# An antibody against the strands and loops of a DUF3221 protein

The surface this antibody covers belongs to a DUF3221 domain-containing protein from Bacillaceae. It is a stretch of β-strands where hydrophobic side chains lie among glutamates, bordered by a largely charged loop and by a second loop carrying arginine, tyrosine and proline. The binder is an Fv, the paired variable domains of a heavy and a light chain.

Target sequence: MKKYLIFSFILFFLLPTGCSVKGEYDIKGTVMEVESSSILVEDEKLGLIWLSLPDGTDGRDFEKGQSVTVWTDGKVRESYPLQGTALNIEIIK

Starting design: VH: EVQLVQSGAEVKKPGESLKISCKGSGYTNYNVLIGWVRQMPGKGLEWMGIIDLNRSQKRYSPSFQGQVTISADKSITTAYLQWSSLKASDTAMYYCARLSFGPSNTSIHWGQGTLVTVSS VL: DIVMTQTPLSSPVTLGQPASISCRSSQSLDDDNGNSSLYWLQQRPGQPPRLLIYEASNRASGVPDRFSGSGAGTDFTLKISRVEAEDVGVYYCMQNDKNPITFGGGTKVEIK

Modelled complex:
């Protein structure tokens, strides 16, 4: 008589670690305006925020309507619009 | 060019309601912030509140919270300022302004003002 | 709310002479980059306000170079190098560092 033991329900926790997980973004939204050193982004939670760009990044390389994810220094000035500093920006879709 | 045209002067009695308008034209983008400013006779400027026409989100200065209603009709690019029951102390000039605050380019376009007079 | 205090309340000036208006905020208007959310408005008699200076020192489009803004932190100054008849009116400082936007009490510039 053959007997089998099957232990398989944890296997998906052992799946490949090849995924590069970036830190969570601080802002996700649509580019509304562009300037040479800053962009205006509309975030679903925050609303409108001006983001100053890192040195070497030209805001004119972005276009109105692009979706972006942004990592910030975590400081937000509570003006109209809000103001913050982008450390990194990635265009999505 | 951006232009704001406000509704005409109003003469009212205490207890009456009023809704004044600020119609904009010449907007080239979707970020339209409209602020309302009161100027009582012989006095300075007072910030009342702001509305984002695209999201219909509004914020009031604390002294005006519950005293007026700010609203908008995006389809005709018009912002409104409304009282349910006017007081004599509401006698003032009321300005609307389209606000575009930017780090290297800021502009503010003002309406011509609406004079509201509330007296018995 | 950020309190904005202007001095003087009235500034009578001889034509062609300079005028200087001070604005003090109850807290700093600066960001970490050294920019100040401080604005100067002009209101000529019977007219709506007009933006003169944004971010403490930048002249708005169409503003003559006799107008200049300076300052940082809590202390700001508007200068008119040579007052002209068309400069008569009330000048306001305004902050947009923290909601709500607030104005100074105004400074009346007039020709004596």
């Amino acid at each position: 008589m053959k007997k089998y033991l099957i232990f398989s329900f944890i296997l998906f926790f052992l799946l490949p670690t090849g995924c590069s997980v970036k830190g969570e973004y601080d802002i996700k939204g649509t580019v509304m305006e562009v300037e040479s050193s800053s962009i205006l982004v509309e975030d679903e939670k925050l609303g409108l925020i001006w983001l100053s760009l890192p040195d070497g990044t030209d805001g004119r390389d972005f276009e109105k309507g692009q979706s972006v994810t942004v990592w910030t220094d975590g400081k937000v000035r509570e003006s109209y619009p809000l103001q913050g500093t982008a450390l990194n920006i990635e265009i999505i879709k | 060019e951006v232009q704001l045209v406000q509704s005409g002067a109003e003469v009212k009695k205490p207890g009456e309601s009023l809704k004044i308008s600020c119609k904009g034209s010449g907007y080239t983008n979707y970020n339209v912030l409209i602020g309302w400013v009161r100027q009582m006779p012989g006095k300075g400027l007072e910030w009342m509140g702001i509305i984002d026409l695209n999201r219909s989100q509004k914020r009031y200065s604390p002294s005006f919270q519950g005293q007026v209603t700010i609203s908008a009709d995006k389809s005709i690019t018009t912002a409104y300022l409304q009282w349910s029951s006017l007081k004599a102390s509401d006698t003032a000039m009321y300005y609307c302004a389209r606000l575009s605050f930017g780090p290297s380019n800021t502009s503010i376009h003002w309406g011509q003002g609406t004079l509201v007079t509330v007296s018995s | 709310d950020i309190v904005m205090t202007q001095t003087p309340l009235s500034s009578p000036v001889t034509l062609g002479q300079p005028a200087s208006i001070s604005c003090r905020s109850s807290q700093s208007l600066d960001d970490d980059n050294g920019n100040s959310s401080l604005y100067w408005l002009q209101q000529r008699p019977g007219q709506p306000p007009r933006l003169l200076i944004y971010e403490a020192s930048n002249r708005a489009s169409g503003v003559p170079d006799r107008f200049s803004g300076s300052g940082a932190g809590t202390d700001f100054t508007l200068k008119i190098s040579r007052v002209e008849a068309e400069d008569v009116g009330v000048y306001y400082c305004m902050q947009n560092d923290k909601n709500p936007i607030t104005f100074g009490g105004g400074t009346k510039v007039e020709i004596k």

Residues are numbered sequentially along each chain, not by an antibody convention. All structures and binding changes here come from a computational model of the interface, not from measurement. Each round mutates the best design so far and is compared with it.

## The CDR3 loops at target Trp50 and Arg77

Round 1 mutates heavy-chain proline 103 to isoleucine in CDR3, the third binding loop, where the proline rests against target Glu35 and Trp50. The variant is a poorer predicted binder, so proline stays. The model cannot place this variant reliably, leaving its contacts unknown. Proline restricts the backbone, and it may hold the loop in a shape that fits the strands.

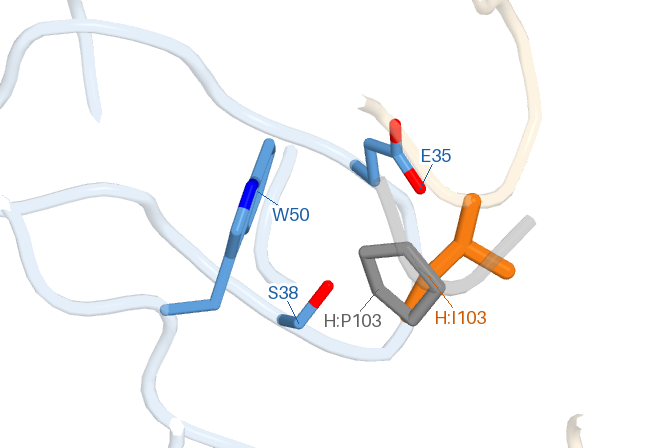
Heavy-chain proline 103 to isoleucine beside target Glu35, Ser38 and Trp50, with the old side chain gray, the new one orange and target residues blue. In every panel, a dashed line is a polar contact in that particular model; the text counts only contacts that most of the models share.

Round 2 changes light-chain aspartate 97 to tyrosine, replacing a CDR3 residue that forms a salt bridge with target Arg77. The mutation is predicted to boost binding and is carried forward. Tyr97 lies against the arginine and hydrogen-bonds to it through its own backbone. Elsewhere, light-chain Asp31 stops packing against Arg77, light-chain Ser37 loses its hydrogen bond to it, and heavy-chain Asn29 loses one to target Glu33. An aromatic ring pairs well with arginine's flat, positive end, which may outweigh those losses.

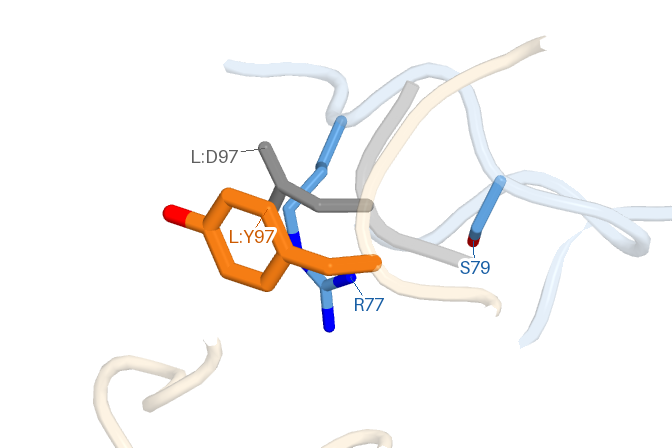
Light-chain aspartate 97 to tyrosine, with target Arg77 and Ser79.

In round 3, the mutation is heavy-chain serine 100 to tyrosine, at a CDR3 position with no lasting hold on the target. Predicted binding is about the same, and serine is retained. The tyrosine reaches target Trp50, and heavy-chain Asn29 regains its hydrogen bond to target Glu33, but these contacts bring no clear advantage in this design.

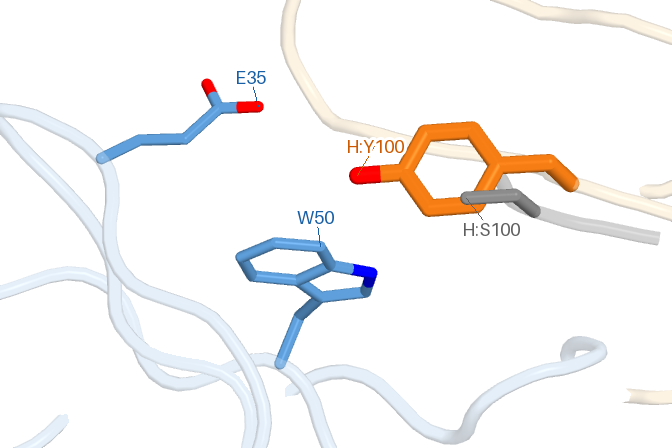
Heavy-chain serine 100 to tyrosine, with target Glu35 and Trp50.

## The light-chain CDR3 along the target loop

Round 4 pairs light-chain tyrosine 97 to glutamate with light-chain lysine 98 to arginine. The tyrosine has its packing and backbone hydrogen bond with target Arg77, while the lysine only grazes target Glu78. The calculation disfavors the pair, and neither is kept. Glu97 packs against Arg77 and forms a salt bridge but lacks the backbone bond, and Arg98 remains peripheral. Heavy-chain Leu33 also leaves target Leu48, while heavy-chain Asp52 is no longer near the like-charged target Glu42. Losing the ring is a plausible cost, although the two mutations cannot be judged separately.

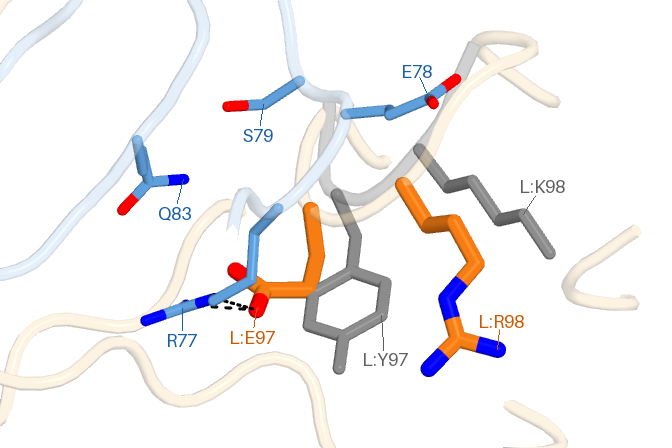
Light-chain tyrosine 97 to glutamate and lysine 98 to arginine, with target Arg77, Glu78, Ser79 and Gln83.

Round 5 takes light-chain tyrosine 97 to methionine, putting a flexible side chain where the ring meets target Arg77. This is predicted to diminish binding, so tyrosine remains. Methionine preserves both the packing and the backbone hydrogen bond, so the kinds of contact do not explain the result. A rigid aromatic face may simply suit arginine better.

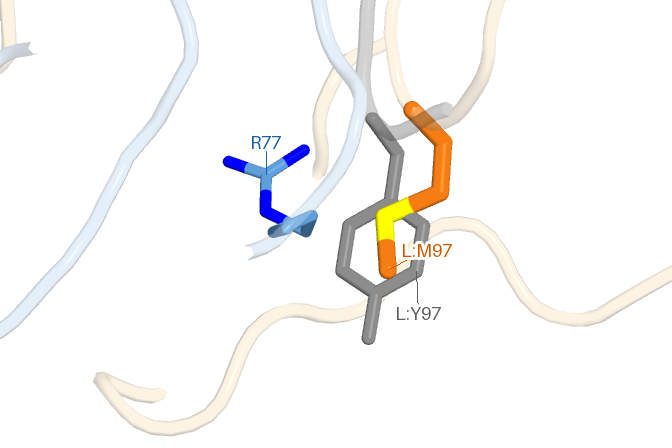
Light-chain tyrosine 97 to methionine, with target Arg77.

Round 6 mutates light-chain asparagine 99 to glycine. The asparagine touches target Tyr80 and hydrogen-bonds to the backbone of target Glu78 through both its side chain and its backbone. The variant is a better predicted binder and becomes the best design so far. Only the bond between backbones survives. Glycine can adopt angles that strain other residues, so it may let the loop make that bond more comfortably.

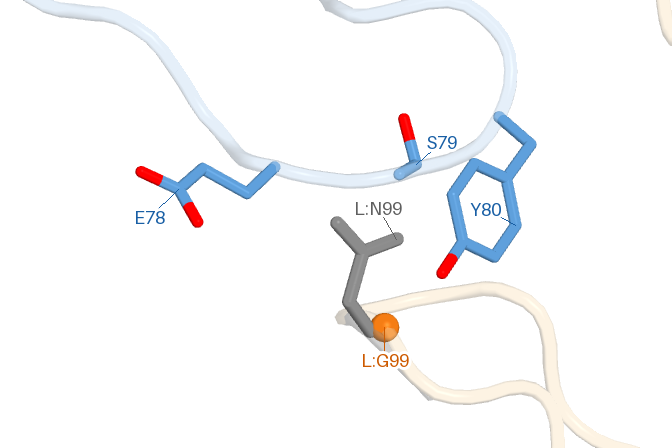
Light-chain asparagine 99 to glycine, with target Glu78, Ser79 and Tyr80.

## The hydrophobic patch and the loop bearing target Tyr80

Round 7 combines heavy-chain asparagine 31 to phenylalanine in CDR1 with heavy-chain arginine 59 to histidine in CDR2. The asparagine lies against target Glu33, Leu40 and Leu48, and the arginine against target Tyr80 and Leu82. The combination is favored by the calculation, and both mutations are carried forward. Phe31 covers target Met32, Leu40 and Leu48, and His59 keeps the Tyr80 contact, while light-chain Asn96 stops packing against Tyr80. Phenylalanine seems a natural match for this nonpolar patch, but neither mutation is tested alone, so the gain belongs to the pair.

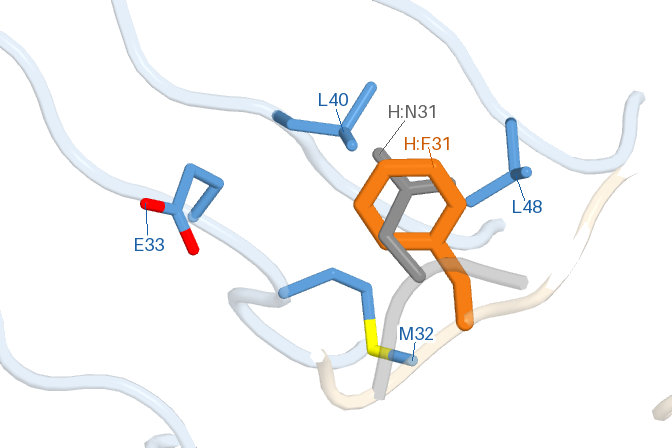
Heavy-chain asparagine 31 to phenylalanine, with target Met32, Glu33, Leu40 and Leu48.

Round 8 changes light-chain tyrosine 97 to leucine, again at the residue that packs against and hydrogen-bonds to target Arg77. The result is a poorer predicted binder and is set aside. Leucine still touches the arginine but loses the backbone bond. Taken with methionine, this suggests that hydrophobic bulk is no substitute for the tyrosine ring.

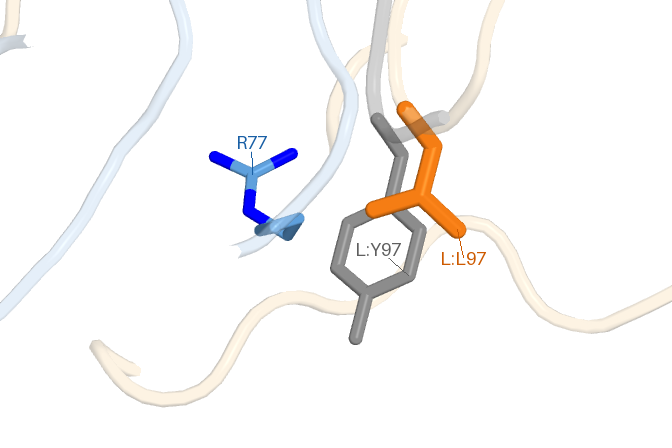
Light-chain tyrosine 97 to leucine, with target Arg77.

Round 9 mutates heavy-chain isoleucine 50 to aspartate, at a CDR2 position that sits against target Tyr80. The change is predicted to diminish binding greatly, and isoleucine stays. Aspartate finds no stable partner on the target, and the antibody shifts. Heavy-chain Phe31 loses target Met32 and gains Pro81, heavy-chain Leu33 trades target Leu48 and Pro81 for Tyr80, and heavy-chain Asp52 hydrogen-bonds to Tyr80. Burying a charge beside an aromatic ring is costly, which probably contributes to the rearrangement.

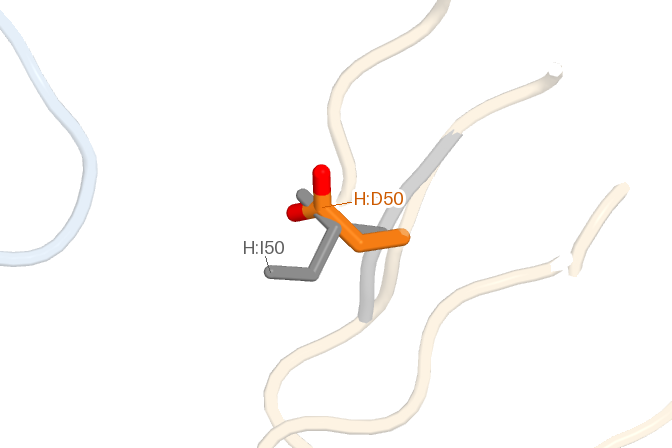
Heavy-chain isoleucine 50 to aspartate, with the old binder laid onto the new pose and no target residue close enough to draw.

## The heavy-chain loops at the target glutamates and Trp50

In round 10, the mutation is heavy-chain arginine 55 to lysine. This CDR2 arginine lies along target Glu42 and Glu44 and hydrogen-bonds to the backbone of Glu44. The calculation has no clear preference, so arginine is retained. Lysine keeps the Glu42 contact and forms a salt bridge with Glu44, suggesting that either long, positive side chain suits this acidic edge.

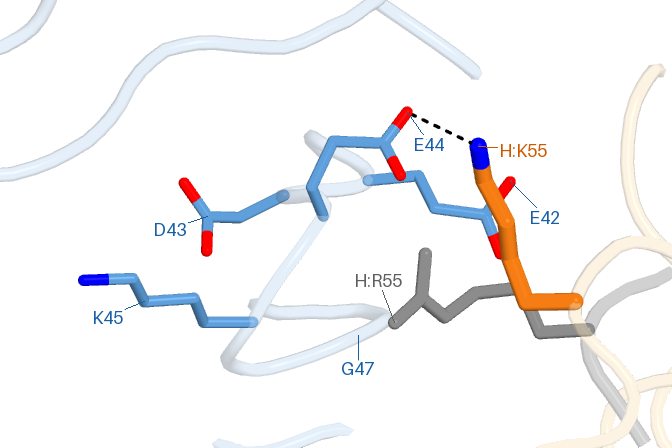
Heavy-chain arginine 55 to lysine, with target Glu42, Asp43, Glu44, Lys45 and Gly47.

Round 11 takes heavy-chain phenylalanine 101 to tyrosine, adding a hydroxyl to a CDR3 residue whose backbone hydrogen-bonds to target Trp50. The variant is a far poorer predicted binder and is dropped. Tyrosine keeps that bond and even gains contact with target Pro81, so the contacts do not account for the loss. Perhaps the hydroxyl lacks room or a polar partner.

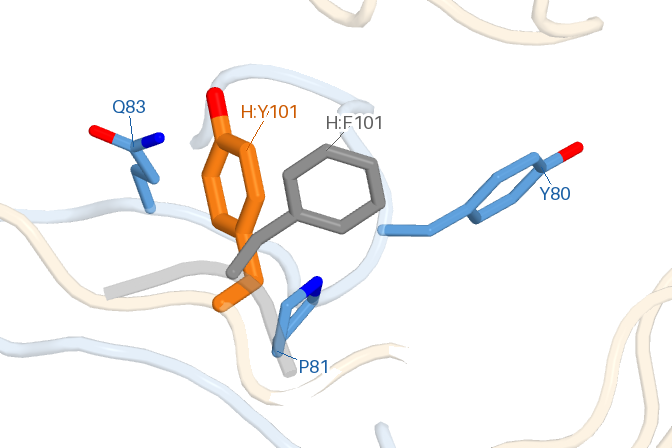
Heavy-chain phenylalanine 101 to tyrosine, with target Tyr80, Pro81 and Gln83.

Round 12 repeats heavy-chain serine 100 to tyrosine, now alongside light-chain Gly99 and heavy-chain Phe31 and His59. The serine still makes no persistent target contact. This time the mutation is predicted to boost binding, and it joins the best design so far. Tyrosine only brushes target Glu33, Glu35 and Trp50. Heavy-chain Asn29 recovers its hydrogen bond to Glu33, but it also does so in round 3, so that alone cannot explain the difference. The mutation's value appears to depend on the rest of the binder.

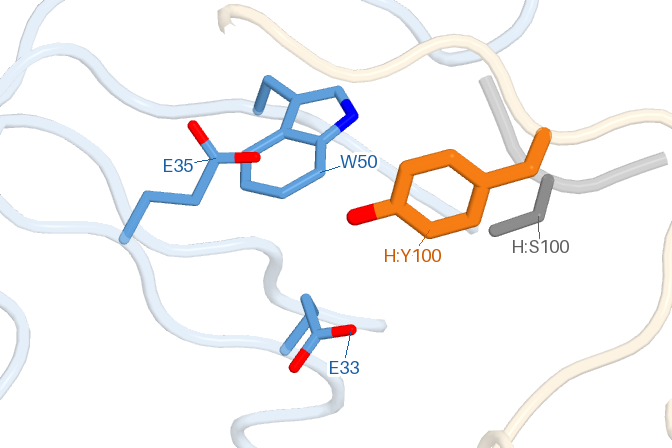
Heavy-chain serine 100 to tyrosine, with target Glu33, Glu35 and Trp50.

## Polar contacts and the surrounding loops

Round 13 changes light-chain asparagine 96 to aspartate in CDR3, where the asparagine hydrogen-bonds to the backbone of target Tyr80. The calculation disfavors it, and asparagine stays. Aspartate also bonds to that backbone and adds packing against Tyr80. The contacts reveal no penalty, though drawing a charged group out of water may cost more than burying a neutral amide.

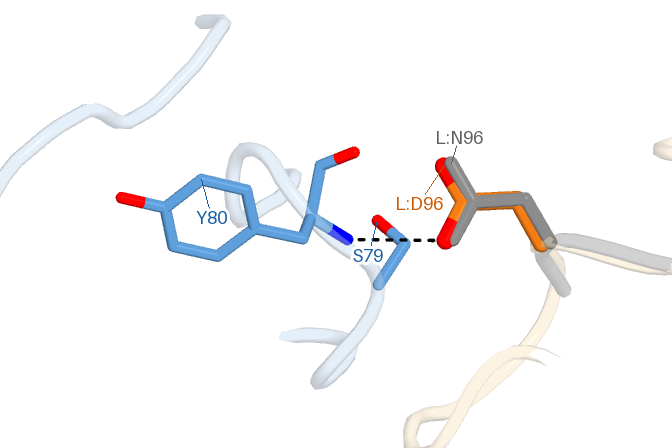
Light-chain asparagine 96 to aspartate, with target Ser79 and Tyr80.

Round 14 joins heavy-chain phenylalanine 101 to glycine with heavy-chain serine 104 to tyrosine. The phenylalanine's backbone bonds to target Trp50, and the serine hydrogen-bonds to target Glu35 through both backbone and side chain. Together the mutations are predicted to diminish binding sharply, and neither is kept. Gly101 scarcely reaches Trp50, and Tyr104 has no settled contact. Heavy-chain Pro103 also leaves Glu35, and heavy-chain Arg55 loses a salt bridge to target Glu42. CDR3 probably loses its seating, but either mutation or both could be responsible.

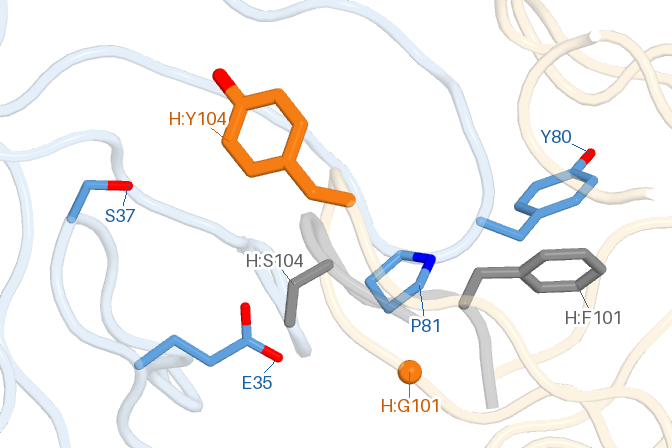
Heavy-chain phenylalanine 101 to glycine and serine 104 to tyrosine, with target Glu35, Ser37, Tyr80 and Pro81.

Round 15 mutates heavy-chain serine 56 to aspartate, at a CDR2 position with no regular target contact. Predicted binding is essentially unchanged, and serine remains. Aspartate does not engage the target either, which probably explains why its charge matters little.

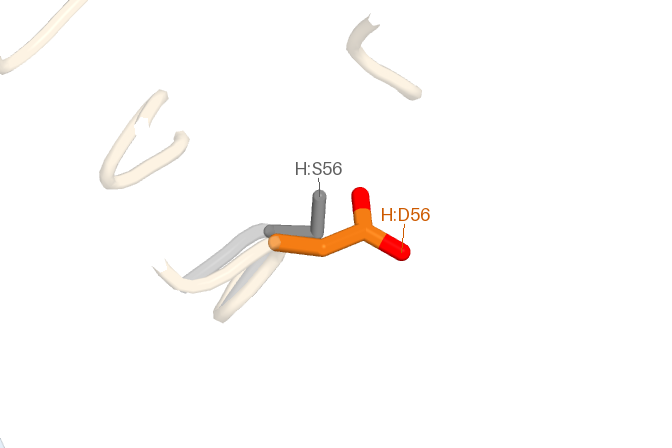
Heavy-chain serine 56 to aspartate, with no target residue near enough to draw.

## The whole interface

The best design overall comes from round 12. It carries heavy-chain Phe31, His59 and Tyr100 with light-chain Tyr97 and Gly99. It is a far better predicted binder than the starting design, and its interface is modelled with confidence.

Final design: VH: EVQLVQSGAEVKKPGESLKISCKGSGYTNYFVLIGWVRQMPGKGLEWMGIIDLNRSQKHYSPSFQGQVTISADKSITTAYLQWSSLKASDTAMYYCARLYFGPSNTSIHWGQGTLVTVSS VL: DIVMTQTPLSSPVTLGQPASISCRSSQSLDDDNGNSSLYWLQQRPGQPPRLLIYEASNRASGVPDRFSGSGAGTDFTLKISRVEAEDVGVYYCMQNYKGPITFGGGTKVEIK

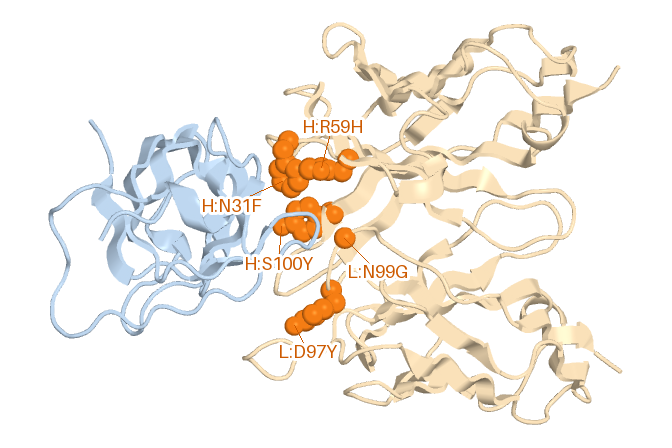
The final complex, with the target pale blue, the binder pale orange and side chains that differ from the start as orange spheres.

Along the target loop from Arg77 to Tyr80, the predictions favor tyrosine at light-chain 97 over acidic or aliphatic residues, glycine at light-chain 99, and a neutral amide at light-chain 96. Target Tyr80 is best met by a nonpolar residue at heavy-chain 50, with heavy-chain His59 and light-chain Ile101 alongside.

On the strands, they favor heavy-chain Phe31 over target Met32, Leu40 and Leu48, at least when paired with heavy-chain His59. Near target Glu35 and Trp50, the preferred heavy-chain CDR3 keeps Phe101, Pro103 and Ser104, and adds Tyr100 once the other retained mutations are present. The acidic edge around target Glu42 accepts arginine or lysine at heavy-chain 55.

The changes the predictions most strongly advise against are aspartate at heavy-chain 50, tyrosine at heavy-chain 101, and glycine at heavy-chain 101 combined with tyrosine at heavy-chain 104.